# A minibinder for a Salsuginibacillus halophilus nuclease domain

The target is the Phage-Barnase-EndoU-ColicinE5/D-RelE like nuclease 4 domain-containing protein from Salsuginibacillus halophilus.

Target sequence: MPSRTTYINNKYLGLLKPRSFFVQNAGRGMALSANNHTIQDIAQMYHNNLLHKMYIFHLKGNRPPVKVKFDEGHLAHLIGLHYFDFKRSEALFQDLLDGKITWQTLKKRNKGNYKQFQYRMYYIIHLHDVLQKGRLAVYDGHLKADLMIYHRAEKQYLSLGLYEIDSKHHIYVPTTFMENKKNRLAEAEHYEVKKREVKKV

Starting binder sequence: DEEDAKEFDEDSEDTIENVRSLFKKISKLSKSKPEKYREILKELQEEFEKAIEEKDLDLLWFVNFASNELLIELSQ

Modelled complex:
């Protein structure tokens, strides 16, 4: 049997096929050729692989497992839509799936944040790989996260912040996604993951 | 290096203005809040100056994001 990681990766690769060769613009500075997928593609990846699932990381060394839960509201926050005057809701997630929110929409709403979150949205297509392959580290910085899970892809360290909402059952929710050229977690305490599971919830 | 500096010069201007605007709003709202918030603002301001001096776009974007989140927290 192919492994779950192999099956998921094959399905994921189909979603990551470059869009850039289909996009031709006279004003190429506005088209930002680094974007090979739409916001709808991101929502579809999230829907197919993360939504209403719990990712369970079984750790070495007598530590309790880390369980990460994904809901409809989390994606909009991770891609920063609240900075673009969108109110967080389940209806917003459906709008993302329906393709109602585009790159042009975001640029018109908040030019000051657009470039940063354009890059974030470019890299977040790899979020499933971060969960499947990433290293788990303790986070003690200023962002709202207790742990980070991170993976290197496309010459960037892609990290997902995890915030504990239920210490009794060790349940976390995603709170932030970031890309960095440097590994800012290299010196952090790491938890060694011995097994990864995915369950519907 | 030279590629990082070019990327910064091309991509940072709007973010720099946004961070400065955020710092003004955070400074105003933090006056009535516990001292820890003014300490966080001071650290973000130091990292902001470092990001500009070093042309570190990753650090600049971290400061922008952390400042946005701090403003949200102070506004609740």
């Amino acid at each position: 049997m192919p492994s779950r990681t192999t099956y998921i990766n094959n399905k994921y690769l189909g979603l990551l096929k470059p869009r850039s060769f289909f996009v031709q613009n006279a004003g190429r500075g506005m088209a930002l050729s680094a974007n090979n997928h739409t916001i709808q593609d991101i929502a579809q990846m999230y829907h197919n692989n993360l939504l209403h699932k719990m990712y369970i990381f079984h750790l070495k060394g007598n530590r309790p497992p880390v369980k990460v839960k994904f809901d409809e509201g989390h994606l909009a926050h991770l891609i920063g839509l609240h900075y673009f005057d969108f109110k967080r809701s389940e209806a917003l997630f459906q709008d993302l799936l329906d393709g109602k929110i585009t790159w042009q929409t975001l640029k018109k709403r908040n030019k000051g944040n657009y470039k940063q979150f354009q890059y974030r949205m470019y890299y977040i297509i790899h979020l499933h790989d971060v969960l499947q392959k990433g290293r788990l580290a303790v986070y003690d910085g200023h962002l709202k996260a207790d742990l980070m899970i991170y993976h290197r892809a496309e010459k960037q360290y892609l990290s997902l912040g995890l915030y504990e909402i239920d210490s009794k059952h060790h349940i976390y929710v995603p709170t932030t996604f970031m890309e960095n050229k440097k590994n800012r977690l290299a010196e952090a305490e790491h938890y060694e993951v011995k097994k990864r599971e995915v369950k519907k919830v | 290096d030279e590629e990082d500096a070019k990327e910064f010069d091309e991509d940072s201007e709007d973010t720099i203005e946004n961070v400065r605007s955020l710092f003004k709003k955070i400074s105003k709202l933090s006056k009535s809040k516990p001292e820890k918030y003014r300490e966080i603002l001071k650290e973000l301001q130091e990292e902001f100056e470092k990001a500009i001096e070093e042309k570190d776009l990753d650090l600049l974007w971290f400061v922008n994001f952390a400042s946005n989140e701090l403003l949200i927290e102070l506004s609740q």

All structures and effects described here come from computation, not from experiment.

## The Tyr119 patch and the binder's flanks

Round 1 mutates the binder's Asp11 to Asn and Trp61 to Phe. With the starting design as the baseline, the pair raises predicted affinity greatly. On helix 1, Asn11 hydrogen-bonds to the target's Lys115 and Tyr119, where Asp bonded only to Tyr119. On helix 3, Phe61 keeps the tryptophan's contacts with target Lys115, Gln116 and Tyr119. The pose shifts, and binder Glu7 and Leu57 also reach Tyr119. A smaller ring and a neutral amide may let both helices settle around this tyrosine, though neither can take sole credit. Both carry forward into the running best.

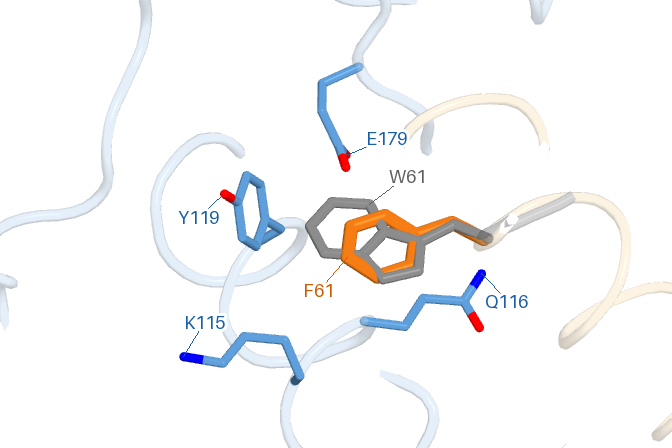
Trp61 to Phe near target Lys115, Gln116 and Tyr119, with the old binder laid onto the new pose, the old side chain gray, the new one orange and target residues blue. The close-ups each come from a single predicted structure, whose polar contacts are dashed; a bond that most other predictions lack is treated as absent in the text.

Round 2 mutates Glu3 to Gln and Asp58 to Glu. Predicted affinity stands far below that of the running best. Position 3 has little contact either way. Asp58, on helix 3, hydrogen-bonds to the backbone of target Lys181, whereas the longer Glu lies against target Ser20 in a shifted pose. Binder Asp4 also loses its salt bridge to Lys181, so the hold on that loop seems to slip.

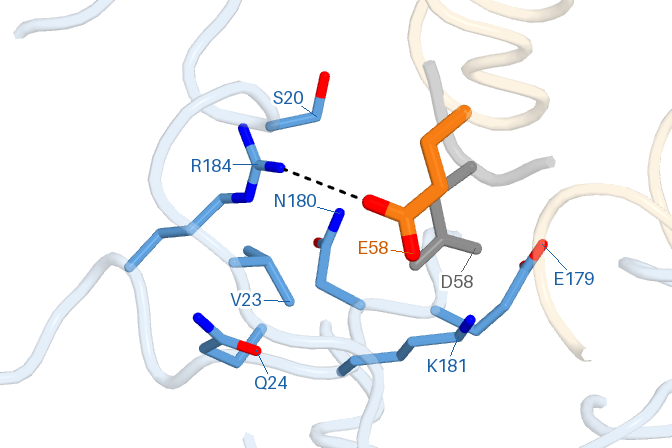
Asp58 to Glu, with target Ser20, Asn180 and Lys181.

Round 3 mutates Glu47 to Gln and Glu73 to Ile. In comparison to the running best, the binder shows a large predicted loss of affinity, and its placement on the target becomes uncertain. The glutamates only graze target Pro18 and Asn9, respectively, so their contacts do not explain the result.

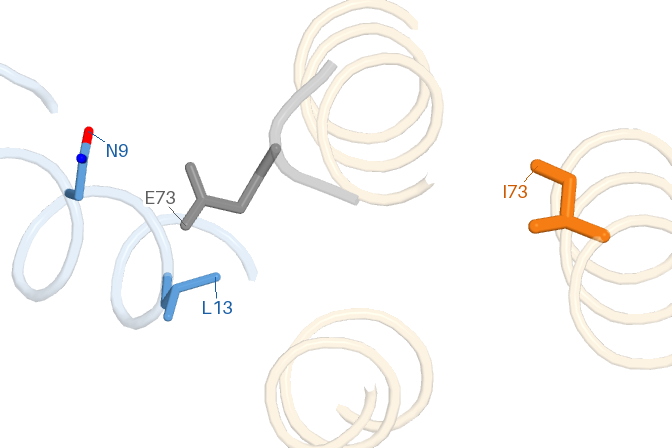
Glu73 to Ile near target Asn9 and Leu13, with the variant laid onto the earlier pose.

## Around His142, Tyr119 and Lys111

Round 4 mutates Ile40 to Lys and Phe62 to Leu. Carrying both, the binder is predicted to bind better than the running best. Ile40, on helix 2, and Phe62 had rested against target Leu13, Leu15 and Pro18. In the new pose Leu62 meets target His142 and Met178, Lys40 brushes His142, and binder Asp56 forms a salt bridge with target Arg184. Trading greasy contacts near the target's N-terminus for this seating may be the advantage. Both mutations join the running best.

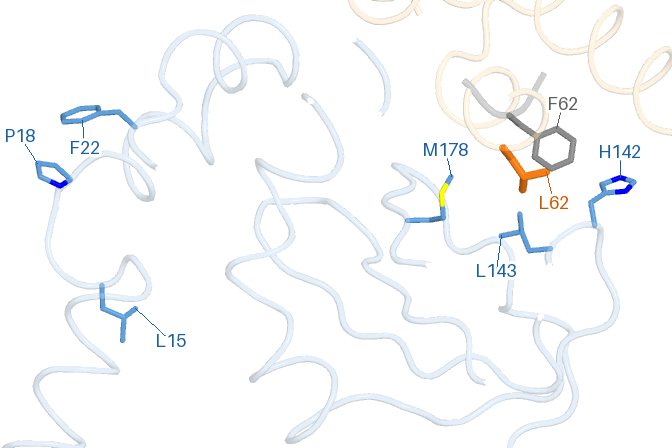
Phe62 to Leu, with target Leu15, Pro18, His142 and Met178.

Round 5 mutates Glu3 to Arg, Asn11 to Met and Glu69 to Asp. In the calculations, the set appears to compromise binding severely. Arg3 finds no steady partner. Met11 touches target Leu32 and Tyr119 but cannot replace the amide's hydrogen bonds, and the shorter Asp69 keeps the bond to target Tyr83 while losing that to His82. Either polar loss could contribute.

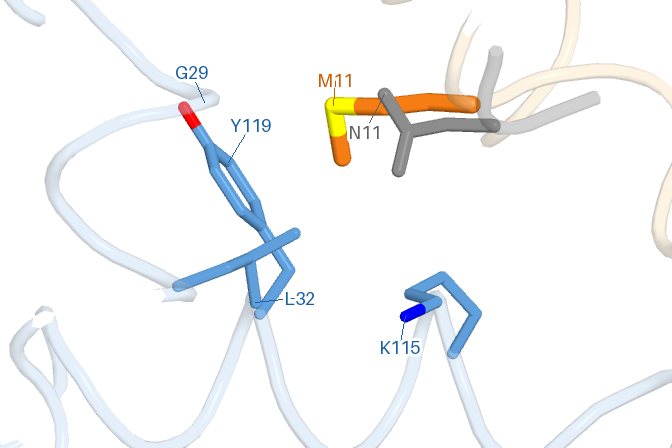
Asn11 to Met, with target Leu32, Lys115 and Tyr119.

Round 6 mutates Lys24 to Ser and Glu47 to Asp. With the running best as the baseline, predicted affinity stays about the same. Position 24 makes no lasting target contact. Asp47 hydrogen-bonds to target His142, which Glu barely reached, but an extra bond need not be a net gain when both partners must give up water. Neither mutation is kept.

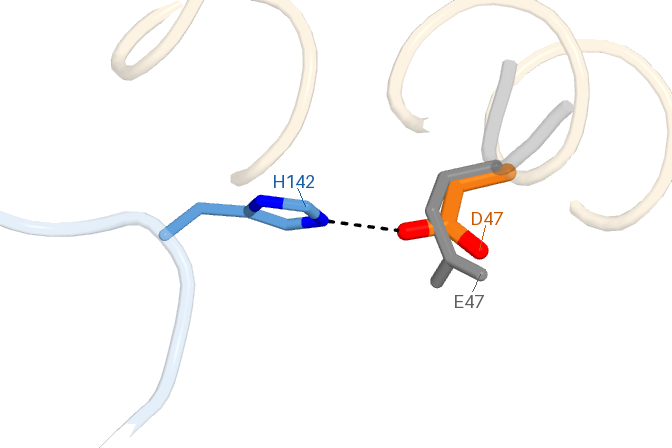
Glu47 to Asp beside target His142.

Round 7 mutates Asn11 to Phe, Leu57 to Ile and Leu62 to Thr. Predicted affinity falls far below that of the running best. Phe11 touches target Gly29 and Tyr119 without hydrogen bonding, Ile57 loses Tyr119, and Thr62 exchanges target His142 and Met178 for Leu143. Binder Glu7 leaves Tyr119 too, suggesting that the cluster around this ring depends on precise shapes.

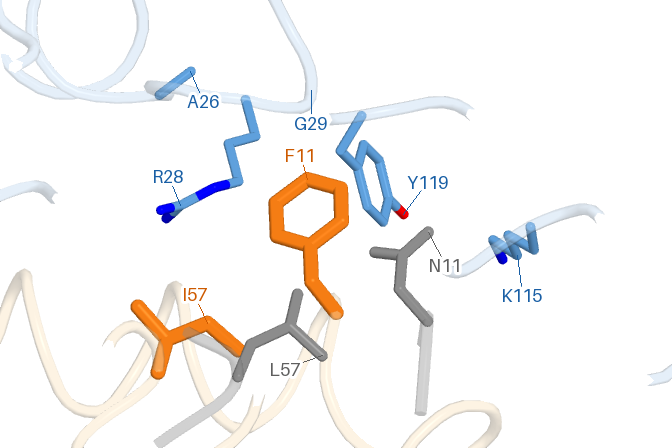
Asn11 to Phe and Leu57 to Ile, with target Arg28, Gly29, Lys115 and Tyr119.

Round 8 mutates Glu7 to Asp, Leu44 to Phe and Glu47 to Asn. Compared with the running best, the binder shows a predicted loss of affinity. Asp7 keeps the hydrogen bond to target Tyr119 but loses the salt bridges to Arg28 and Lys181, probably for lack of reach. Phe44 leans on target His142 as Leu did, while Asn47 has no steady contact.

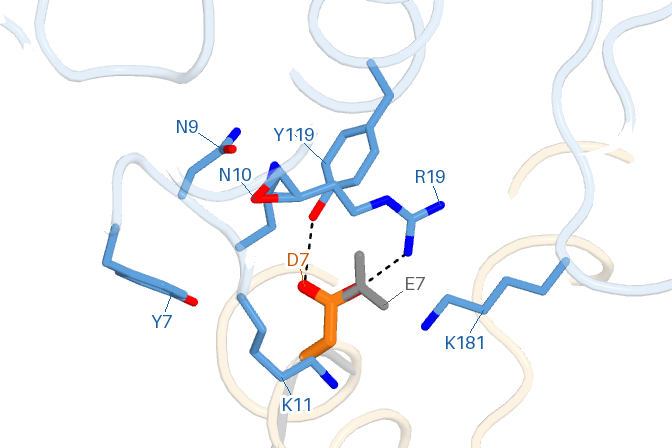
Glu7 to Asp, with target Tyr119 and Lys181 and the old binder laid onto the new pose.

Round 9 mutates Glu3 to Tyr and Leu62 back to Phe. In relation to the running best, predicted binding is essentially unchanged. Tyr3 stays clear of the target. Phe62 adds target Leu143 to the His142 and Met178 contacts, while binder Glu69 loses its bond to target His82. Position 62 seems to accept either hydrophobic residue, so Leu62 alone may not explain round 4. The running best stays.

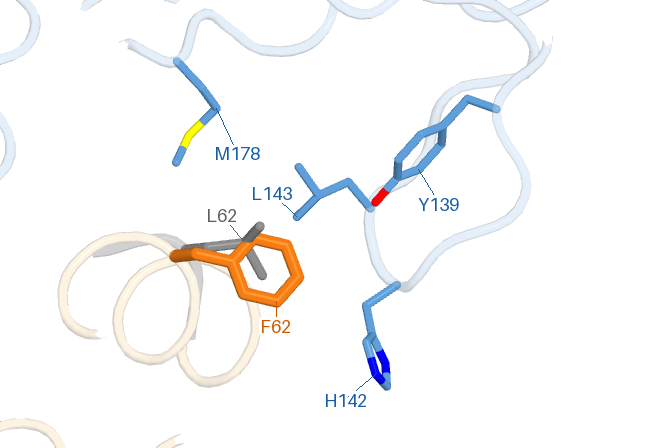
Leu62 to Phe among target His142, Leu143 and Met178.

Round 10 mutates Asp14 to Gln and Leu44 to Tyr. The pair appears to compromise modelled binding. Gln14 still touches target Lys111 but, being neutral, forfeits the salt bridge. Tyr44 keeps the contact with target His142, yet as in round 8, a ring here accompanies loss of the bond between binder Glu69 and target His82. Lost charge and added bulk are both plausible causes.

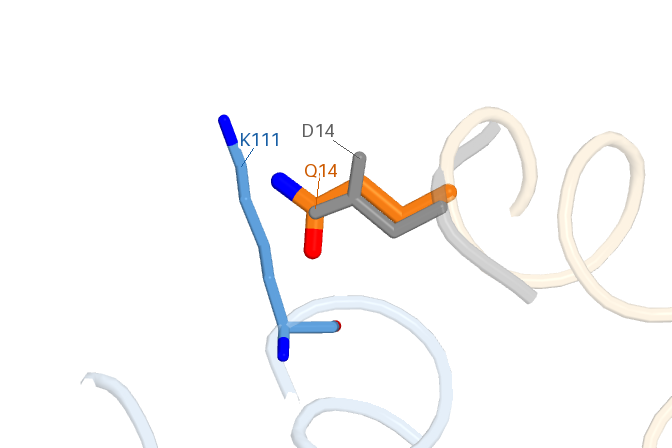
Asp14 to Gln beside target Lys111.

## Along Gln116 and Tyr83

Round 11 mutates Glu7 to Ser, Phe61 to Met and Phe65 to Ile. Against the running best, these lower predicted affinity sharply. Ser7 has none of the glutamate's contacts, and Met61 retains only target Gln116. Ile65 keeps target Leu143 and Thr176 and adds Met178, but leaves Tyr83 and Arg120. With several anchors weakened together, blame cannot be assigned.

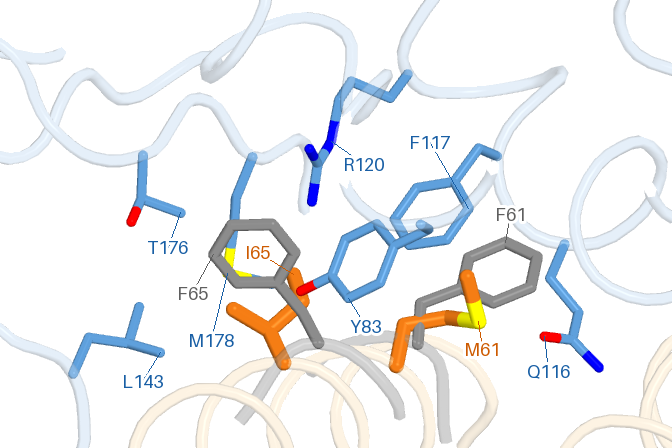
Phe65 to Ile and Phe61 to Met, with target Tyr83, Gln116, Arg120, Leu143 and Met178.

Round 12 mutates Phe61 to Leu and Ile72 to Met. Computed affinity stands far below that of the running best. Met72 adds target His82 to its Tyr83 contact, but Leu61 gives up target Lys115 and Tyr119. The pose shifts, and binder Glu7 loses Tyr119 as well. A flat ring at 61 may support its neighbours in a way an aliphatic chain cannot.

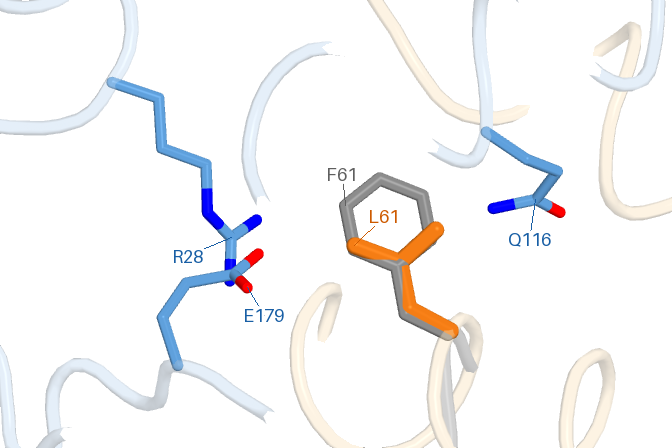
Phe61 to Leu near target Arg28, Gln116 and Glu179, with the old binder laid onto the new pose.

Round 13 mutates Thr15 to Tyr and Asn18 to His. In comparison to the running best, the binder shows a steep predicted loss of affinity. Where Thr only skimmed the target, Tyr15 presses against Lys115 and Gln116 and bonds to the Lys115 backbone. His18 abandons target Gly112 and Asn113 for Gln116. Binder Glu7 again loses target Tyr119, so the larger rings may lever helix 1 out of place.

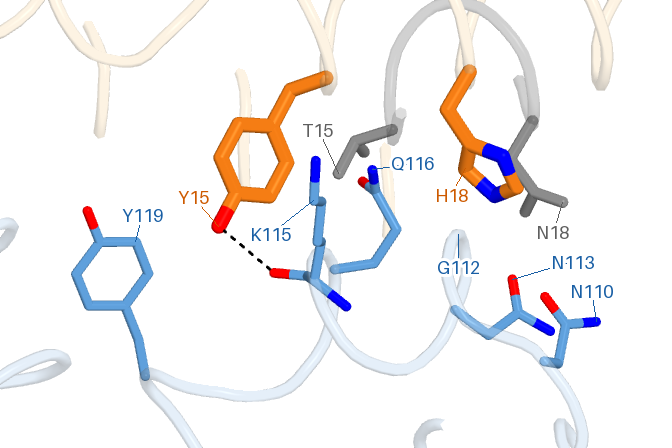
Thr15 to Tyr and Asn18 to His, with target Gly112, Asn113, Lys115 and Gln116.

Round 14 mutates Phe61 back to Trp, Asn68 to Thr and Ile72 to Gln. The binder is predicted to be strongly impaired relative to the running best. Trp61 holds target Gln116 and Tyr119 but loses Lys115, and binder Glu7 parts from Tyr119. Thr68 drops the hydrogen bond to target Asn113, while Gln72 trades target Tyr83 for a bond to the His82 backbone. The result fits a preference for Phe61 without proving it.

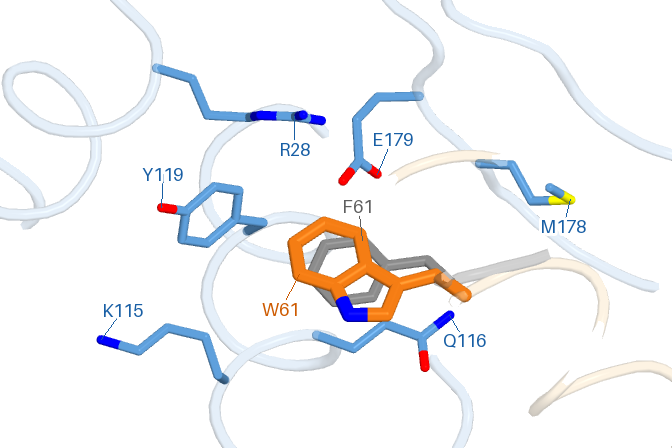
Phe61 to Trp, with target Lys115, Gln116 and Tyr119.

Round 15 mutates Glu7 to Gln, Asn18 to Gln and Leu57 to Ala. Together they appear to compromise modelled binding badly. Gln7 moves to target Gly29 and Met30, losing its salt bridges and Tyr119. Gln18 loses its hold on the target, and Ala57 meets target Arg28 instead of Tyr119. Binder Asn11 also loses its usual hydrogen bonds, so the network around the tyrosine seems to unravel.

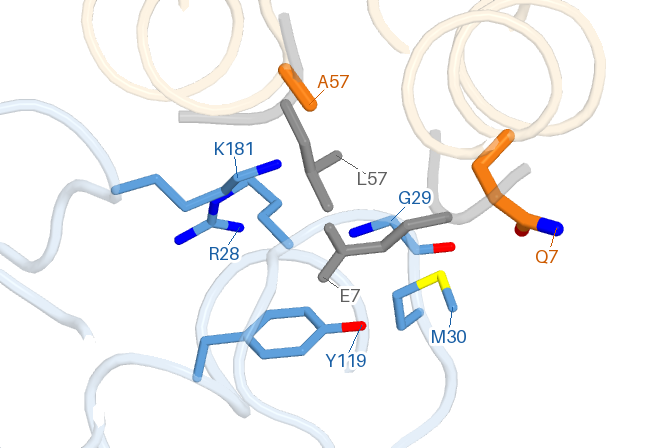
Glu7 to Gln and Leu57 to Ala, with target Arg28, Gly29, Met30, Tyr119 and Lys181.

Round 16 mutates Glu43 to Ser, Glu47 to Asp and Phe65 to Ser. With the running best as the baseline, the set raises predicted affinity. Position 43 only brushes target His142 before and after, and Asp47 bonds to it as in round 6. Ser65 gives up the ring's contacts with target Leu143 and Thr176, but hydrogen-bonds to Gln116 and Arg120 and, through its backbone, to Tyr83. A small hydroxyl may suit these polar groups better than a ring. Since Asp47 brought no gain in round 6, Ser65 is the likeliest contributor, though it is not isolated. All three carry forward.

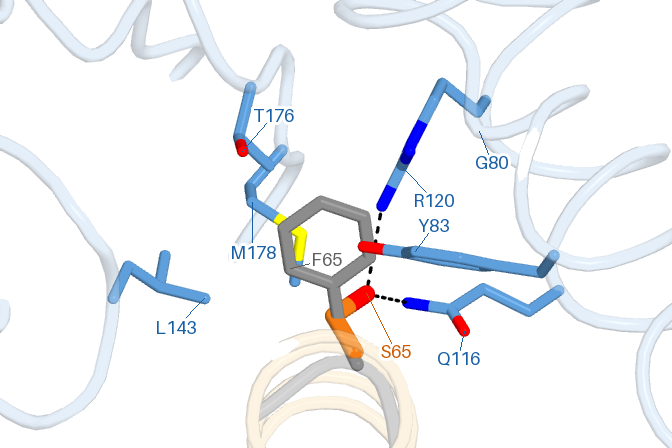
Phe65 to Ser, with target Tyr83, Gln116, Arg120, Leu143 and Thr176.

## The start of helix 3 and its neighbours

Round 17 mutates Leu57 to His, Leu59 to Ala and Phe61 to Met. Predicted affinity stands far below that of the running best. His57 loses target Tyr119, and Met61 touches target Gln116 and Phe117 but neither Lys115 nor Tyr119. Position 59 just grazes target Arg184 either way. Binder Glu7 also releases Tyr119, again suggesting that these contacts depend on one another.

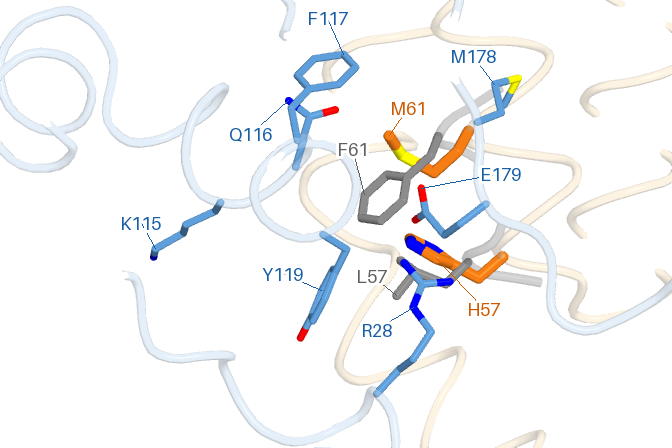
Phe61 to Met and Leu57 to His, with target Lys115, Gln116, Phe117 and Tyr119.

Round 18 mutates Asp14 to Lys and Asp58 to Glu. Compared with the running best, the binder shows a large predicted loss of affinity. Lys14 puts a positive charge where Asp paired with target Lys111, and ends up against Gly112. Glu58 keeps the bond to the target's Lys181 backbone but switches its salt bridge from Arg28 to Arg184, and binder Glu7 loses both Arg28 and Tyr119. Charge repulsion, extra length or both may be responsible.

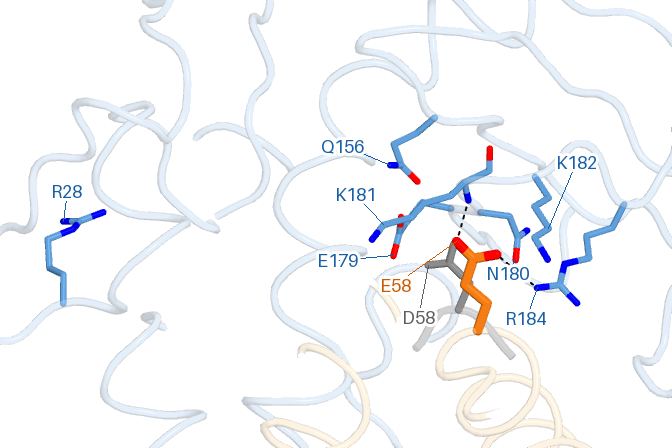
Asp58 to Glu, with target Arg28, Asn180, Lys181 and Arg184.

## What the target wants

The best design overall comes from round 16 and is predicted to bind far better than the start, with a confidently modelled interface. It carries Asp11 to Asn, Ile40 to Lys, Glu43 to Ser, Glu47 to Asp, Trp61 to Phe, Phe62 to Leu and Phe65 to Ser.

Final binder sequence: DEEDAKEFDENSEDTIENVRSLFKKISKLSKSKPEKYREKLKSLQEDFEKAIEEKDLDLLFLVNSASNELLIELSQ

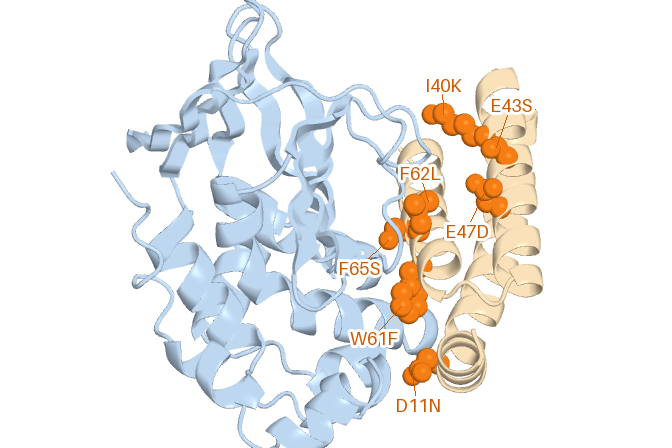
The whole final complex, with the target pale blue, the binder pale orange and side chains that differ from the start shown as orange spheres.

The predictions favor a close-fitting cluster around target Tyr119 and Lys115: a long acid at binder position 7, a small amide at 11, leucine at 57 and phenylalanine at 61. Around it they favor acids facing the target's positive charges, with binder Asp4 and Glu7 toward Lys181, Glu7 and Asp58 toward Arg28, Asp14 toward Lys111, and Asp56 toward Arg184.

Along target Asn113, Gln116, Arg120 and Tyr83, the favored binder residues are hydrogen-bonding ones: Asn18, Asn64, Ser65, Asn68 and Glu69. Target His142 is well served by leucine at binder position 44 and leucine or phenylalanine at 62.

Although the mutations always come in groups, the predictions argue against replacing Phe61, shortening or neutralizing Glu7, putting hydrophobic residues at 11, removing the charge at 14, lengthening Asp58, or adding rings at 15, 18 and 44. New contacts seldom appear to make up for disturbing those around target Tyr119.